Side-chain substitutions in an antibody Fv directed at a KTSC domain-containing protein

The site on this KTSC domain-containing protein from Alteribacter poses a problem of mixed chemistry. Acidic and basic side chains lie beside leucines and tyrosines, so an antibody must cover nonpolar surface while finding partners for the polar groups it takes out of water. All structures and binding effects described here come from computation, and none has been observed experimentally.

Target sequence: MEMEFVQINDQQVKSLAYDDMNQQLHVRYQNGEYLVYYGVKKADYVALQGTADTAGFIDSKIALDYRSERMN

Starting Fv: VH: EVQLVESGGALVQPGRSLRLSCAASGFTFSSYRMHWVRQAPGKGLEWVSGILRSGDSTGYADSVKGRFTISRDNAKNSLYLQVNSLRAEDTALYYCVKDSFVKLSSYEYSYYIDYWGQGTLVTVSS VL: DIVMTQFPLSLPVTPGEPASISCRSSQSLGYGSSGRNLDWYLQKPGQSPQLLIYLGSNRYSGVPDRFSGSGSGTDFTLKISRVEAEDVGVYYCMQHLRLPTFGQGTRLEIK

Folding the sequences together gives this model.
């Protein structure tokens, strides 16, 4: 699957991609971990894009609401 | 002590509706995802529906999609399942279940069901 | 949906003997995972199911150490090193990678 990752200015999150058709949030972390979160609502992705603390939003909202899979 | 107490099961005719309830205690209800699992008499377990912590996202098994609606009221520590257009094959003991999570790595979490209620019986018969 | 298939469906065991129950998923339950998305439950006669093993191999609190889980990918095993009378019931595997689905159950009985 080819998706456009958006680079993030964050100490922990390197880049994000959102697959709107499948409601999948792809997160690449600076430490090399790559996670996919499933069933992520578009509204939560929009809120994530607007936050000043990308990693904090993921850890406090996305990770606790949505199941995930580590791809690597 | 975690407790999950279901209610609202009854004997009803096909096509009728029921509202199942689950009263939760012994944990911070709003911090955990919740599910309904059912078991037809003498049969195995079937996951029915799940709901995220805030209640704003839900999932359903294909067999109940469009007929059942899961909801929660975090202020009342309560989980609900509205079961509409009931069919004979919906006859089952309906369990309220809680999941939990564990951190597997710096960023990865995983989830598992750790507590089950006693169930509430729905019987759909002519 | 991910289909979970258990073997055997019926398992008569002599007390004190070991028992083994297999569970196979229709697709892998996680990249590089050692069964991280597979749990095991026991339903004793007349009771609600109870968690035995979570995430492939972790014993839940209060579960005797004669129970162990192993496997990865699509193939998973629950082992009981020495069956006791209290172990009678139906054992279910469940995947939690996607929408949860259960195996059809393995009925363990004393013969």
């Amino acid at each position: 699957m080819e998706m456009e990752f958006v680079q993030i200015n964050d100490q922990q999150v390197k880049s994000l991609a959102y697959d709107d058709m499948n409601q999948q949030l792809h997160v690449r972390y600076q430490n090399g971990e790559y996670l996919v979160y499933y069933g992520v609502k578009k509204a939560d992705y929009v809120a994530l894009q607007g936050t000043a603390d990308t990693a904090g939003f993921i850890d406090s909202k996305i990770a606790l609401d949505y199941r995930s899979e580590r791809m690597n | 002590e975690v407790q999950l107490v279901e209610s609202g099961g009854a004997l009803v005719q096909p096509g009728r509706s029921l509202r199942l309830s689950c009263a939760a205690s012994g944990f911070t209800f709003s911090s955990y995802r919740m599910h309904w699992v059912r078991q037809a008499p003498g049969k195995g377990l079937e996951w029915v529906s799940g709901i995220l912590r805030s209640g704003d996202s839900t999932g359903y098994a294909d067999s109940v999609k469009g007929r059942f609606t899961i909801s929660r009221d975090n202020a009342k520590n309560s989980l609900y399942l509205q079961v509409n257009s009931l069919r004979a094959e919906d006859t089952a003991l309906y369990y309220c279940v809680k999941d939990s999570f564990v951190k597997l790595s710096s960023y990865e979490y995983s989830y598992y069901i750790d507590y089950w209620g006693q169930g509430t019986l729905v019987t759909v018969s002519s | 949906d991910i289909v979970m298939t258990q073997f055997p469906l019926s398992l008569p065991v002599t007390p004190g003997e070991p028992a083994s129950i297999s569970c196979r998923s229709s697709q892998s339950l996680g990249y590089g995972s050692s069964g991280r998305n597979l749990d095991w439950y026991l339903q004793k006669p007349g009771q609600s199911p109870q968690l035995l093993i979570y995430l492939g191999s972790n014993r839940y609190s209060g579960v005797p150490d004669r129970f162990s889980g192993s496997g990865s990918g699509t193939d998973f095993t629950l082992k009981i090193s020495r069956v006791e009378a209290e172990d009678v019931g139906v054992y279910y595997c469940m995947q939690h990678l996607r929408l949860p689905t259960f195996g059809q159950g393995t009925r363990l009985e004393i013969k």

Numbering is sequential along each chain. Antibody residues are marked VH or VL, and unmarked residues belong to the target. Each step is compared with the template, the best design up to that point.

1. VH Glu108Ser with VL Tyr31Asp leaves expected binding about the same. The short serine gives up the glutamate's packing on Leu35 and Arg70 and its hydrogen bond to the Arg70 backbone. VL Asp31 trades the tyrosine's contact with Met71 and Asn72 for a backbone-to-backbone bond with Arg70. Losses and gains may cancel, and the template is unchanged.

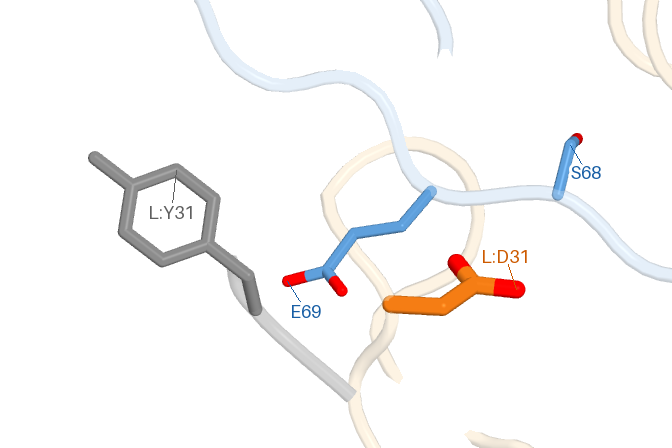
VL Tyr31Asp near Ser68 and Glu69, with the old binder overlaid on the new pose; in close-ups the old side chain is gray, the new one orange and target residues blue. Dashes in these pictures mark polar contacts in a single prediction; some don't hold up in repeat predictions, and the text doesn't count them.

2. With VH Leu52Phe and VL Leu97Val, the Fv is expected to be a much stronger binder. VH Phe52 rests on Asp65 and Tyr66 as the leucine did, but its broad ring may cover them better. VL Val97 only grazes Arg67, losing a backbone hydrogen bond, while VH Arg33 and VH Arg53 gain bonds to Asp65. Neither substitution can be credited alone, and both enter the template.

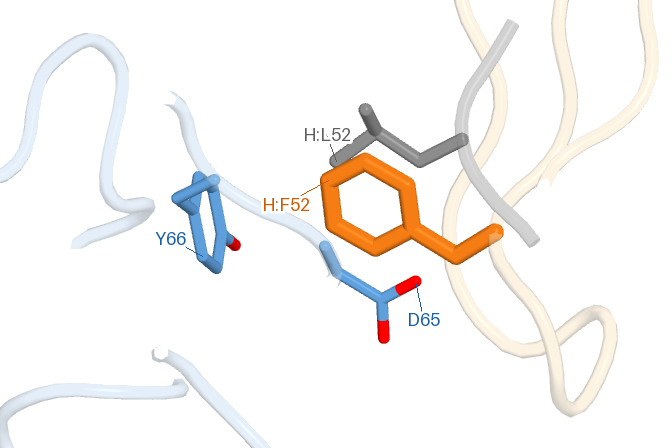
VH Leu52Phe beside Asp65 and Tyr66.

3. VH Tyr111His and VL Asn37Met give what is expected to be a stronger binder. The smaller histidine still packs on Leu64, but hydrogen-bonds to the backbone of Leu64 instead of Ala63. VL Met37 brushes Ser68, where the asparagine had no stable contact. These modest changes do not clearly explain the gain. Both substitutions are carried forward.

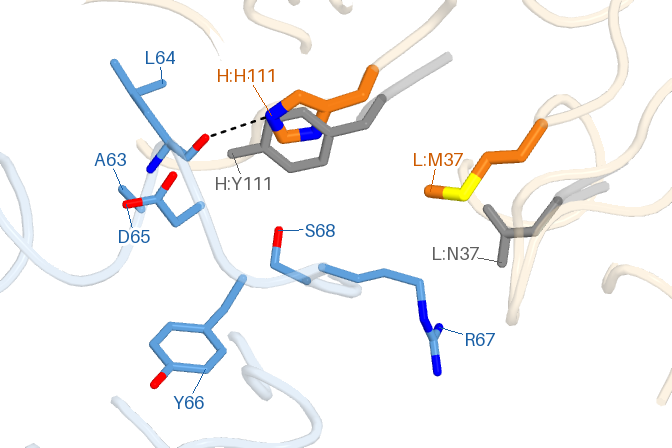
VH Tyr111His and VL Asn37Met with the target stretch from Ala63 to Ser68.

4. VH Phe101Tyr and VH Tyr109Phe are expected to make a much weaker binder. In the template both rings lie against Leu64, and VH Tyr109 also covers Ala63. Adding a hydroxyl to one ring and removing it from the other may upset this patch, but the variant cannot be placed reliably on the target, so the cause is uncertain. The template stands.

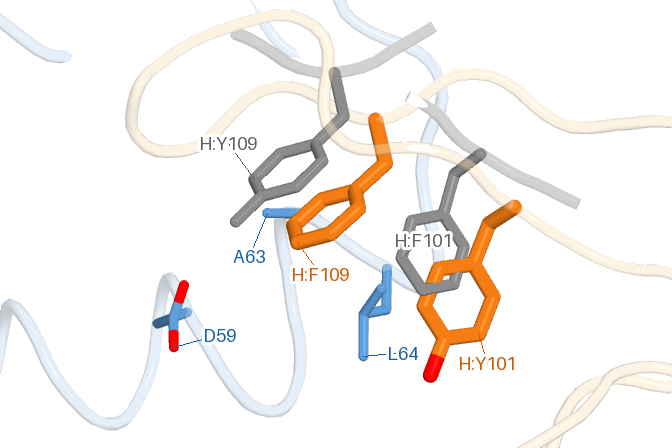
VH Phe101Tyr and VH Tyr109Phe with Asp59, Ala63 and Leu64.

5. After VH Arg33Asp and VH Ser106Thr, a much weaker binder is expected. The arginine packed on Asp65 and bonded to its backbone, whereas the aspartate holds no contact and may be repelled by that acid. VH Thr106 bonds to Gln12 in place of the serine's backbone bond to Glu33, and the Fv shifts on the target. Neither substitution is kept.

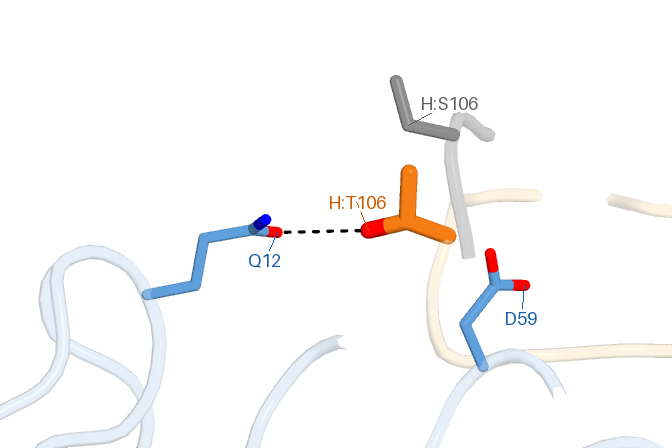
VH Ser106Thr near Gln12 and Asp59, with the old binder overlaid on the new pose.

6. The variant carrying VH Arg33Asn and VH Tyr109Arg is expected to be a stronger binder. Asparagine preserves the hydrogen bond to the Asp65 backbone, so that bond needs no positive charge. VH Arg109 packs on Leu64 as the tyrosine did, adding a salt bridge to Asp59 and a bond from its own backbone to Ser68. A long chain with a charged tip plausibly suits a leucine next to an acid. VH Asp99 also gains a salt bridge to Arg67. This becomes the template.

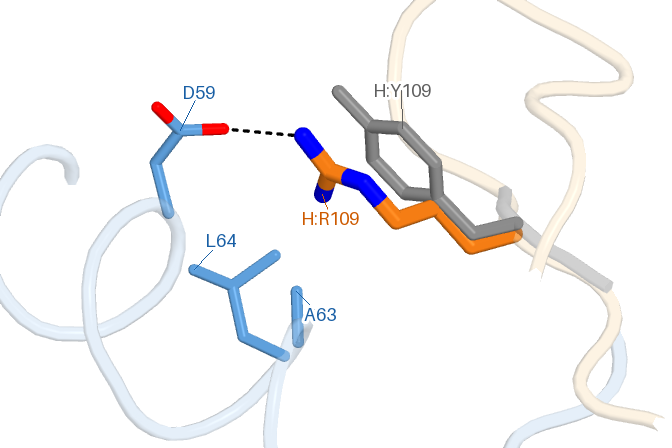
VH Tyr109Arg with Asp59, Ala63 and Leu64.

7. VH Asp99Val with VH Tyr107Phe is expected to bind much more weakly. Valine cannot sustain the salt bridge to Arg67. Without its hydroxyl, the ring at VH 107 loses the hydrogen bond to Gln12 and moves from Asn31, Glu33 and Leu35 toward Ala55, Ile58 and Asp59. Either polar loss could be responsible, and the template is retained.

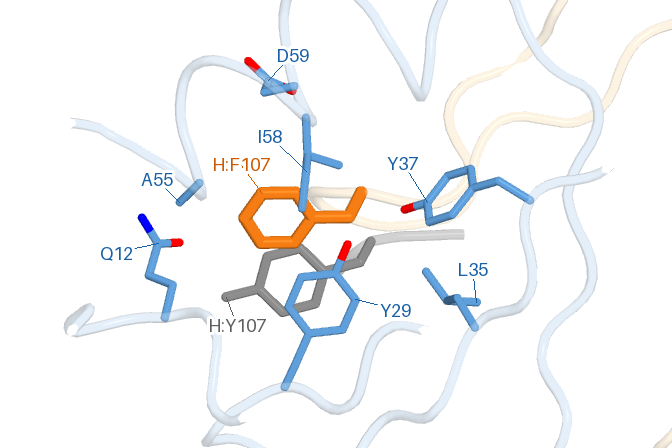
VH Tyr107Phe among Gln12, Tyr29, Leu35, Ala55, Ile58 and Asp59.

8. A much weaker binder is expected from VH Arg53Tyr and VH Asp99Asn. VH Arg53 paired with Asp65, packed on Leu64 and bonded to the Ser60 backbone, while VH Asp99 paired with Arg67. Neutral replacements cannot form these salt bridges, a possible reason why no dependable pose emerges. Both are set aside.

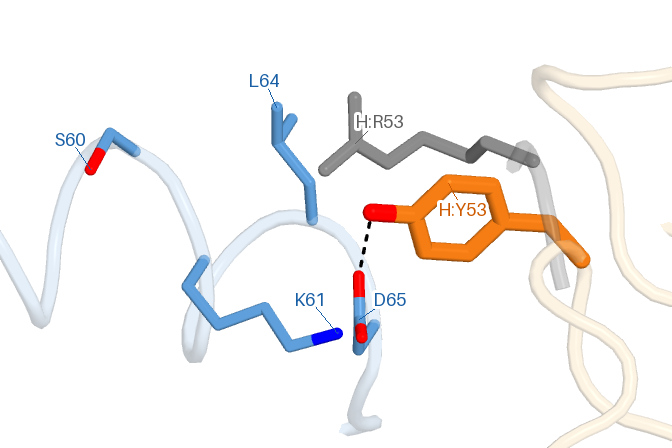
VH Arg53Tyr with Ser60, Lys61, Leu64 and Asp65.

9. VH Arg109Tyr and VL Met37Asn, both returns to starting residues, are expected to weaken binding greatly. Tyrosine covers Ala63 and Leu64 but forfeits the salt bridge to Asp59. Asparagine hydrogen-bonds to Tyr38 and Glu69 but lacks the packing on Arg67 and Glu69 that methionine makes in this template. VH Asp99 also loses its bridge to Arg67, and the new bonds apparently do not compensate. The template stays.

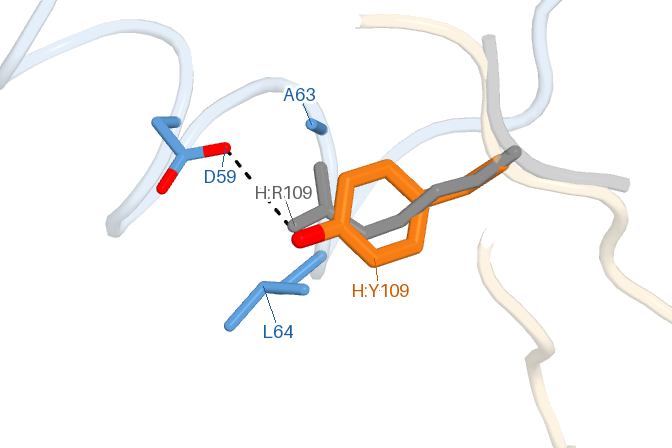
VH Arg109Tyr with Asp59, Ala63 and Leu64.

10. With VH Glu108Gln and VL Arg36Asn, the expectation is a much weaker binder. Glutamine packs on Leu35 and Arg70 but drops the bond to the Arg70 backbone. VL Asn36 scarcely reaches Glu69, to which the arginine's backbone was bonded. Since serine at VH 108 was tolerated in step 1, the VL change may matter more, although the templates and partner substitutions differ. Neither is adopted.

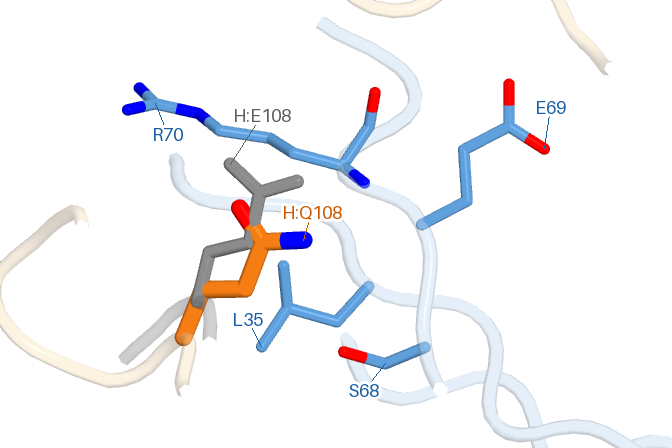
VH Glu108Gln with Leu35, Ser68, Glu69 and Arg70.

11. VH Phe52Gly together with VH Tyr107Arg yields a design expected to be a much weaker binder. Glycine removes the ring that covered Asp65 and Tyr66, and flexible arginine replaces the ring seated among Gln12, Tyr29, Asn31, Glu33 and Leu35. The model finds no trustworthy placement, so the new contacts are unknown. The template is unchanged.

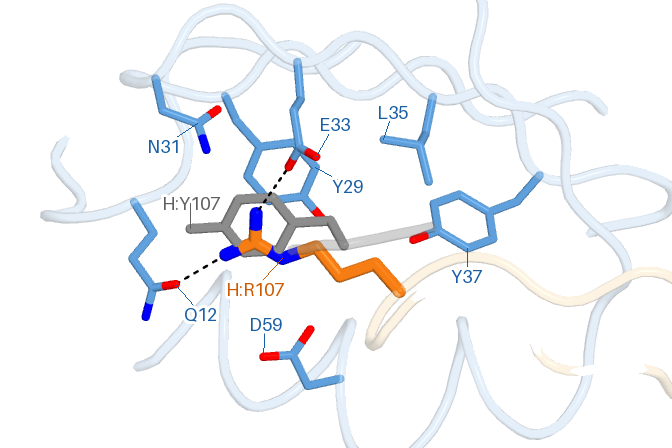
VH Tyr107Arg with Gln12, Tyr29, Asn31, Glu33, Leu35 and neighbouring residues.

12. VH Arg109Asn and VL Arg36Ser are expected to produce a much weaker binder. The arginines engaged Asp59, Leu64 and Ser68 from VH and Glu69 from VL. Short, neutral replacements plausibly lack the reach and charge for this acidic surface, though the pose is too uncertain to confirm it. Both arginines remain.

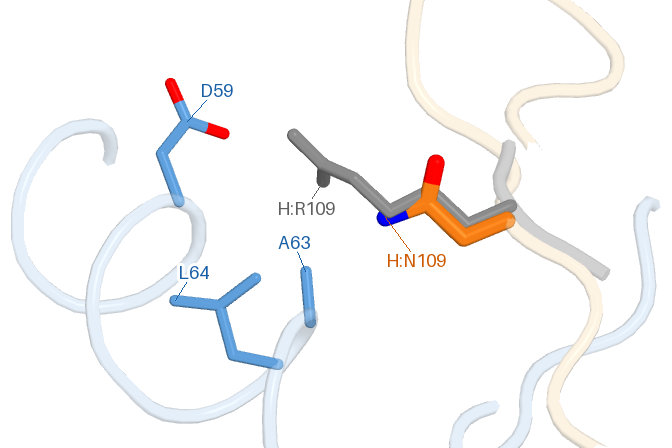
VH Arg109Asn with Asp59, Ala63 and Leu64.

13. For VH Phe52Leu with VL Gly35Ala, expected binding is much weaker. Leucine still touches Asp65 and Tyr66, while alanine loses the glycine's faint contact with Glu69. The Fv shifts, breaking the salt bridge from VH Asp56 to Lys61. The result agrees with step 2 in suggesting a preference for phenylalanine, but the added methyl could also distort the VL loop. The template holds.

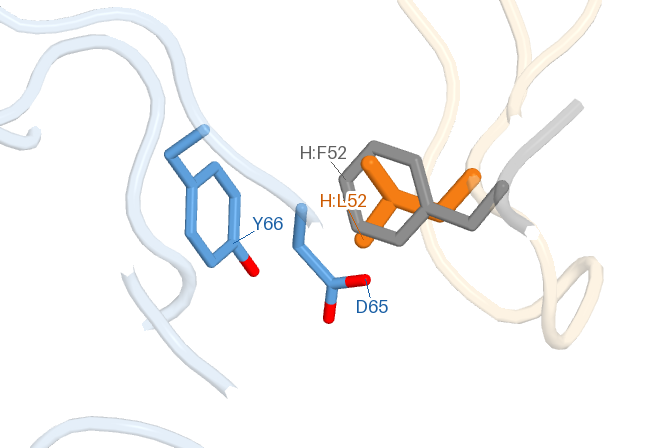
VH Phe52Leu beside Asp65 and Tyr66.

14. The Fv bearing VH His111Thr and VL Val97Leu is expected to be a much weaker binder. Histidine bonded to the backbone of Ala63 and Leu64 and lay against Arg67, contacts that threonine may be too short to make. VL Leu97 loses the valine's packing on Tyr38. The pose moves, parting VH Asp99 from Arg67, and the pair is discarded.

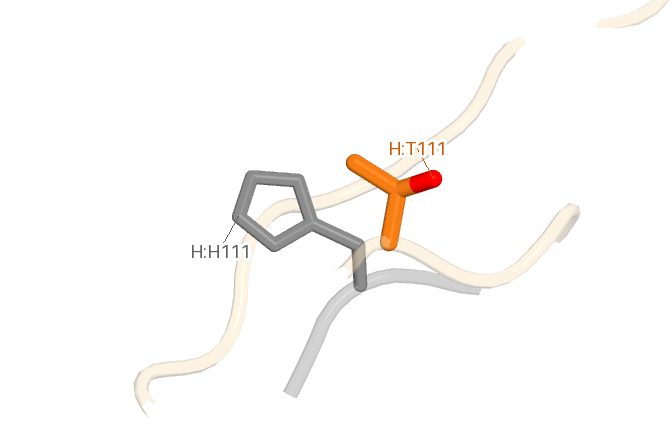
VH His111Thr, with the old binder overlaid on the new pose and no target residue near enough to draw.

15. VH Phe52Trp and VH Tyr107Glu lead to much weaker expected binding. Tryptophan may be too bulky for the phenylalanine's place on Asp65 and Tyr66, and glutamate would bring a like charge to the tyrosine's site beside Glu33. With no credible pose, both explanations are conjecture. The template is kept.

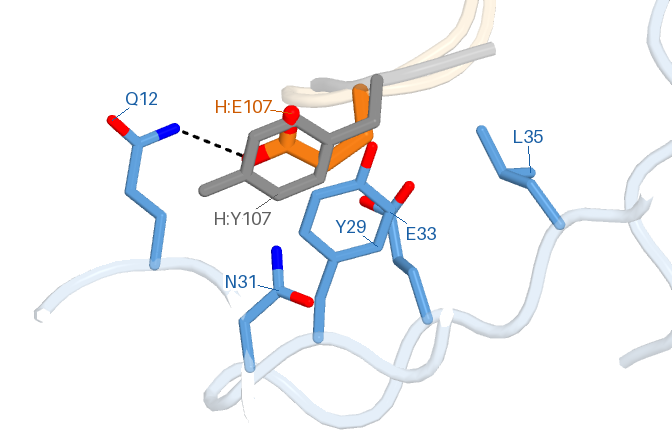
VH Tyr107Glu with Gln12, Tyr29, Asn31, Glu33 and Leu35.

16. Combining VH Tyr107Arg with VH His111Asp is expected to give a much weaker binder. Arginine keeps a hydrogen bond to Gln12 and gains a salt bridge to Glu33. Aspartate still touches Arg67 but loses the histidine's bonds to the backbone of Ala63 and Leu64, probably because a carboxylate cannot donate to carbonyls. The Fv shifts and loses contacts with Asp65. Neither substitution goes forward.

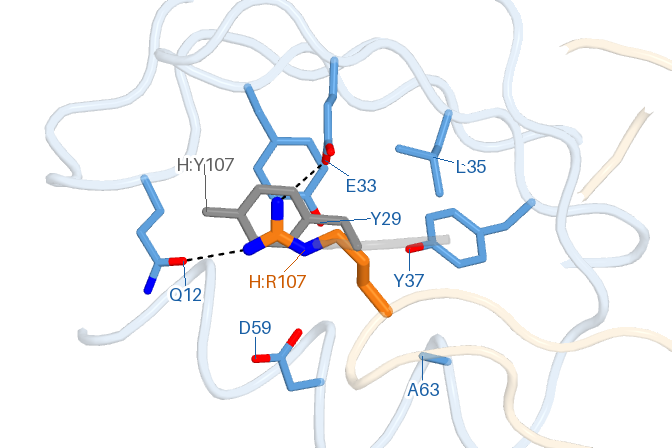
VH Tyr107Arg with Gln12, Tyr29, Glu33, Leu35, Tyr37, Asp59 and Ala63.

17. From VH Tyr107Phe and VH His111Glu comes a design expected to be a much weaker binder. As in step 7, phenylalanine loses the bond to Gln12 and turns toward Ala55 and Ile58. Glutamate keeps none of the histidine's contacts, again suggesting that VH 111 needs a well-placed donor. The pose changes, and the template is left as it was.

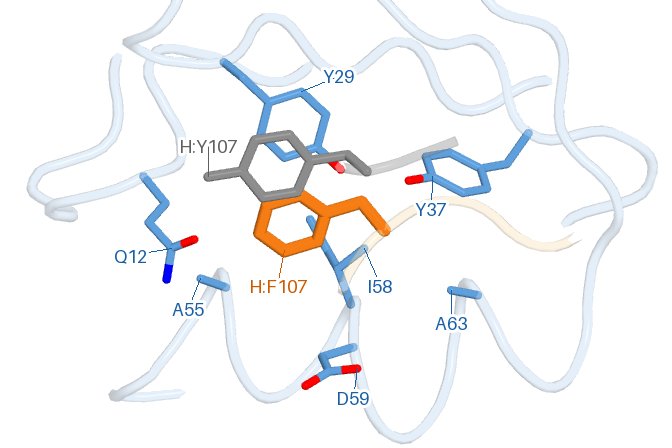
VH Tyr107Phe with Gln12, Tyr29, Tyr37, Ala55, Ile58, Asp59 and Ala63.

18. VH Tyr112Glu with VL Gly30Lys is expected to be a much weaker binder. The tyrosine only skimmed Arg67, and the glycine Tyr38 and Glu69. Neither new charge finds a lasting partner, and VH Arg109 comes away from Leu64. The direct contacts explain little of so large a loss, which may instead reflect altered loop shape. Neither is retained.

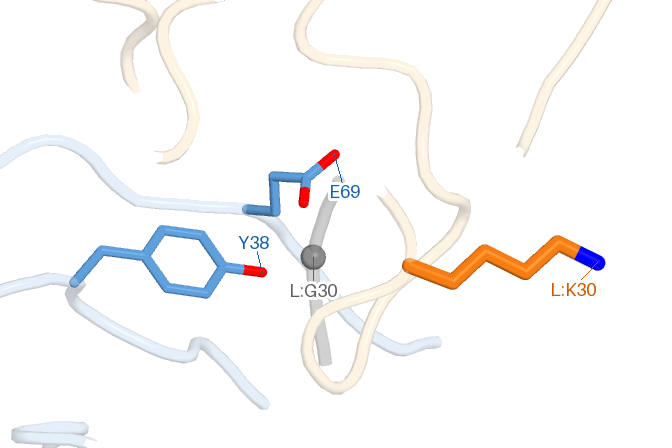
VL Gly30Lys near Tyr38 and Glu69.

The best design is the template from step 6, which carries VH Arg33Asn, Leu52Phe, Tyr109Arg and Tyr111His with VL Asn37Met and Leu97Val. Its interface is modelled with confidence, and it is expected to be a much stronger binder than the starting Fv.

Final Fv: VH: EVQLVESGGALVQPGRSLRLSCAASGFTFSSYNMHWVRQAPGKGLEWVSGIFRSGDSTGYADSVKGRFTISRDNAKNSLYLQVNSLRAEDTALYYCVKDSFVKLSSYERSHYIDYWGQGTLVTVSS VL: DIVMTQFPLSLPVTPGEPASISCRSSQSLGYGSSGRMLDWYLQKPGQSPQLLIYLGSNRYSGVPDRFSGSGSGTDFTLKISRVEAEDVGVYYCMQHVRLPTFGQGTRLEIK

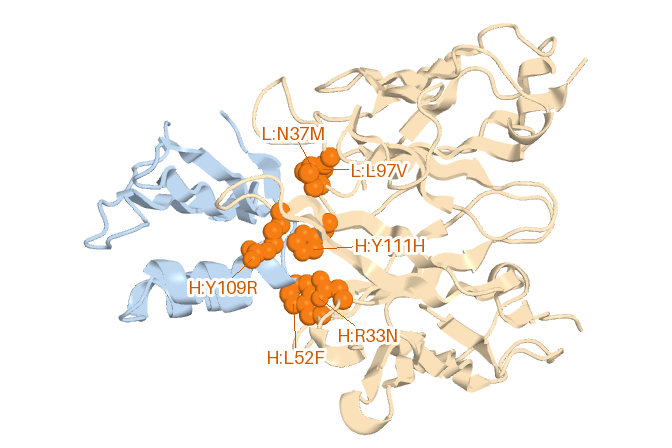
The whole final complex, with the target pale blue, the binder pale orange and side chains that differ from the start as orange spheres.

Because substitutions come in pairs, preferences at single positions remain inferences. The predictions favor a binder centred on the stretch from Asp59 to Arg70, with arginines at VH 53 and VH 109 that pack on Leu64 and pair with Asp65 and Asp59, and an aspartate at VH 99 facing Arg67. Backbone bonds come from asparagine at VH 33 and histidine at VH 111. Packing is supplied by phenylalanines at VH 52 on Tyr66 and VH 101 on Leu64, and by VL Met37 and VL Val97 on Tyr38. At VH 107 the predictions favor tyrosine, with its ring on Tyr29 and its hydroxyl toward Gln12.

They disfavor acids at VH 33, 107 and 111, neutralizing the salt bridges, resizing VH Phe52 and replacing VL Arg36. They also counsel caution with VH Tyr112 and the VL glycines at 30 and 35, which make little contact but may shape the loops.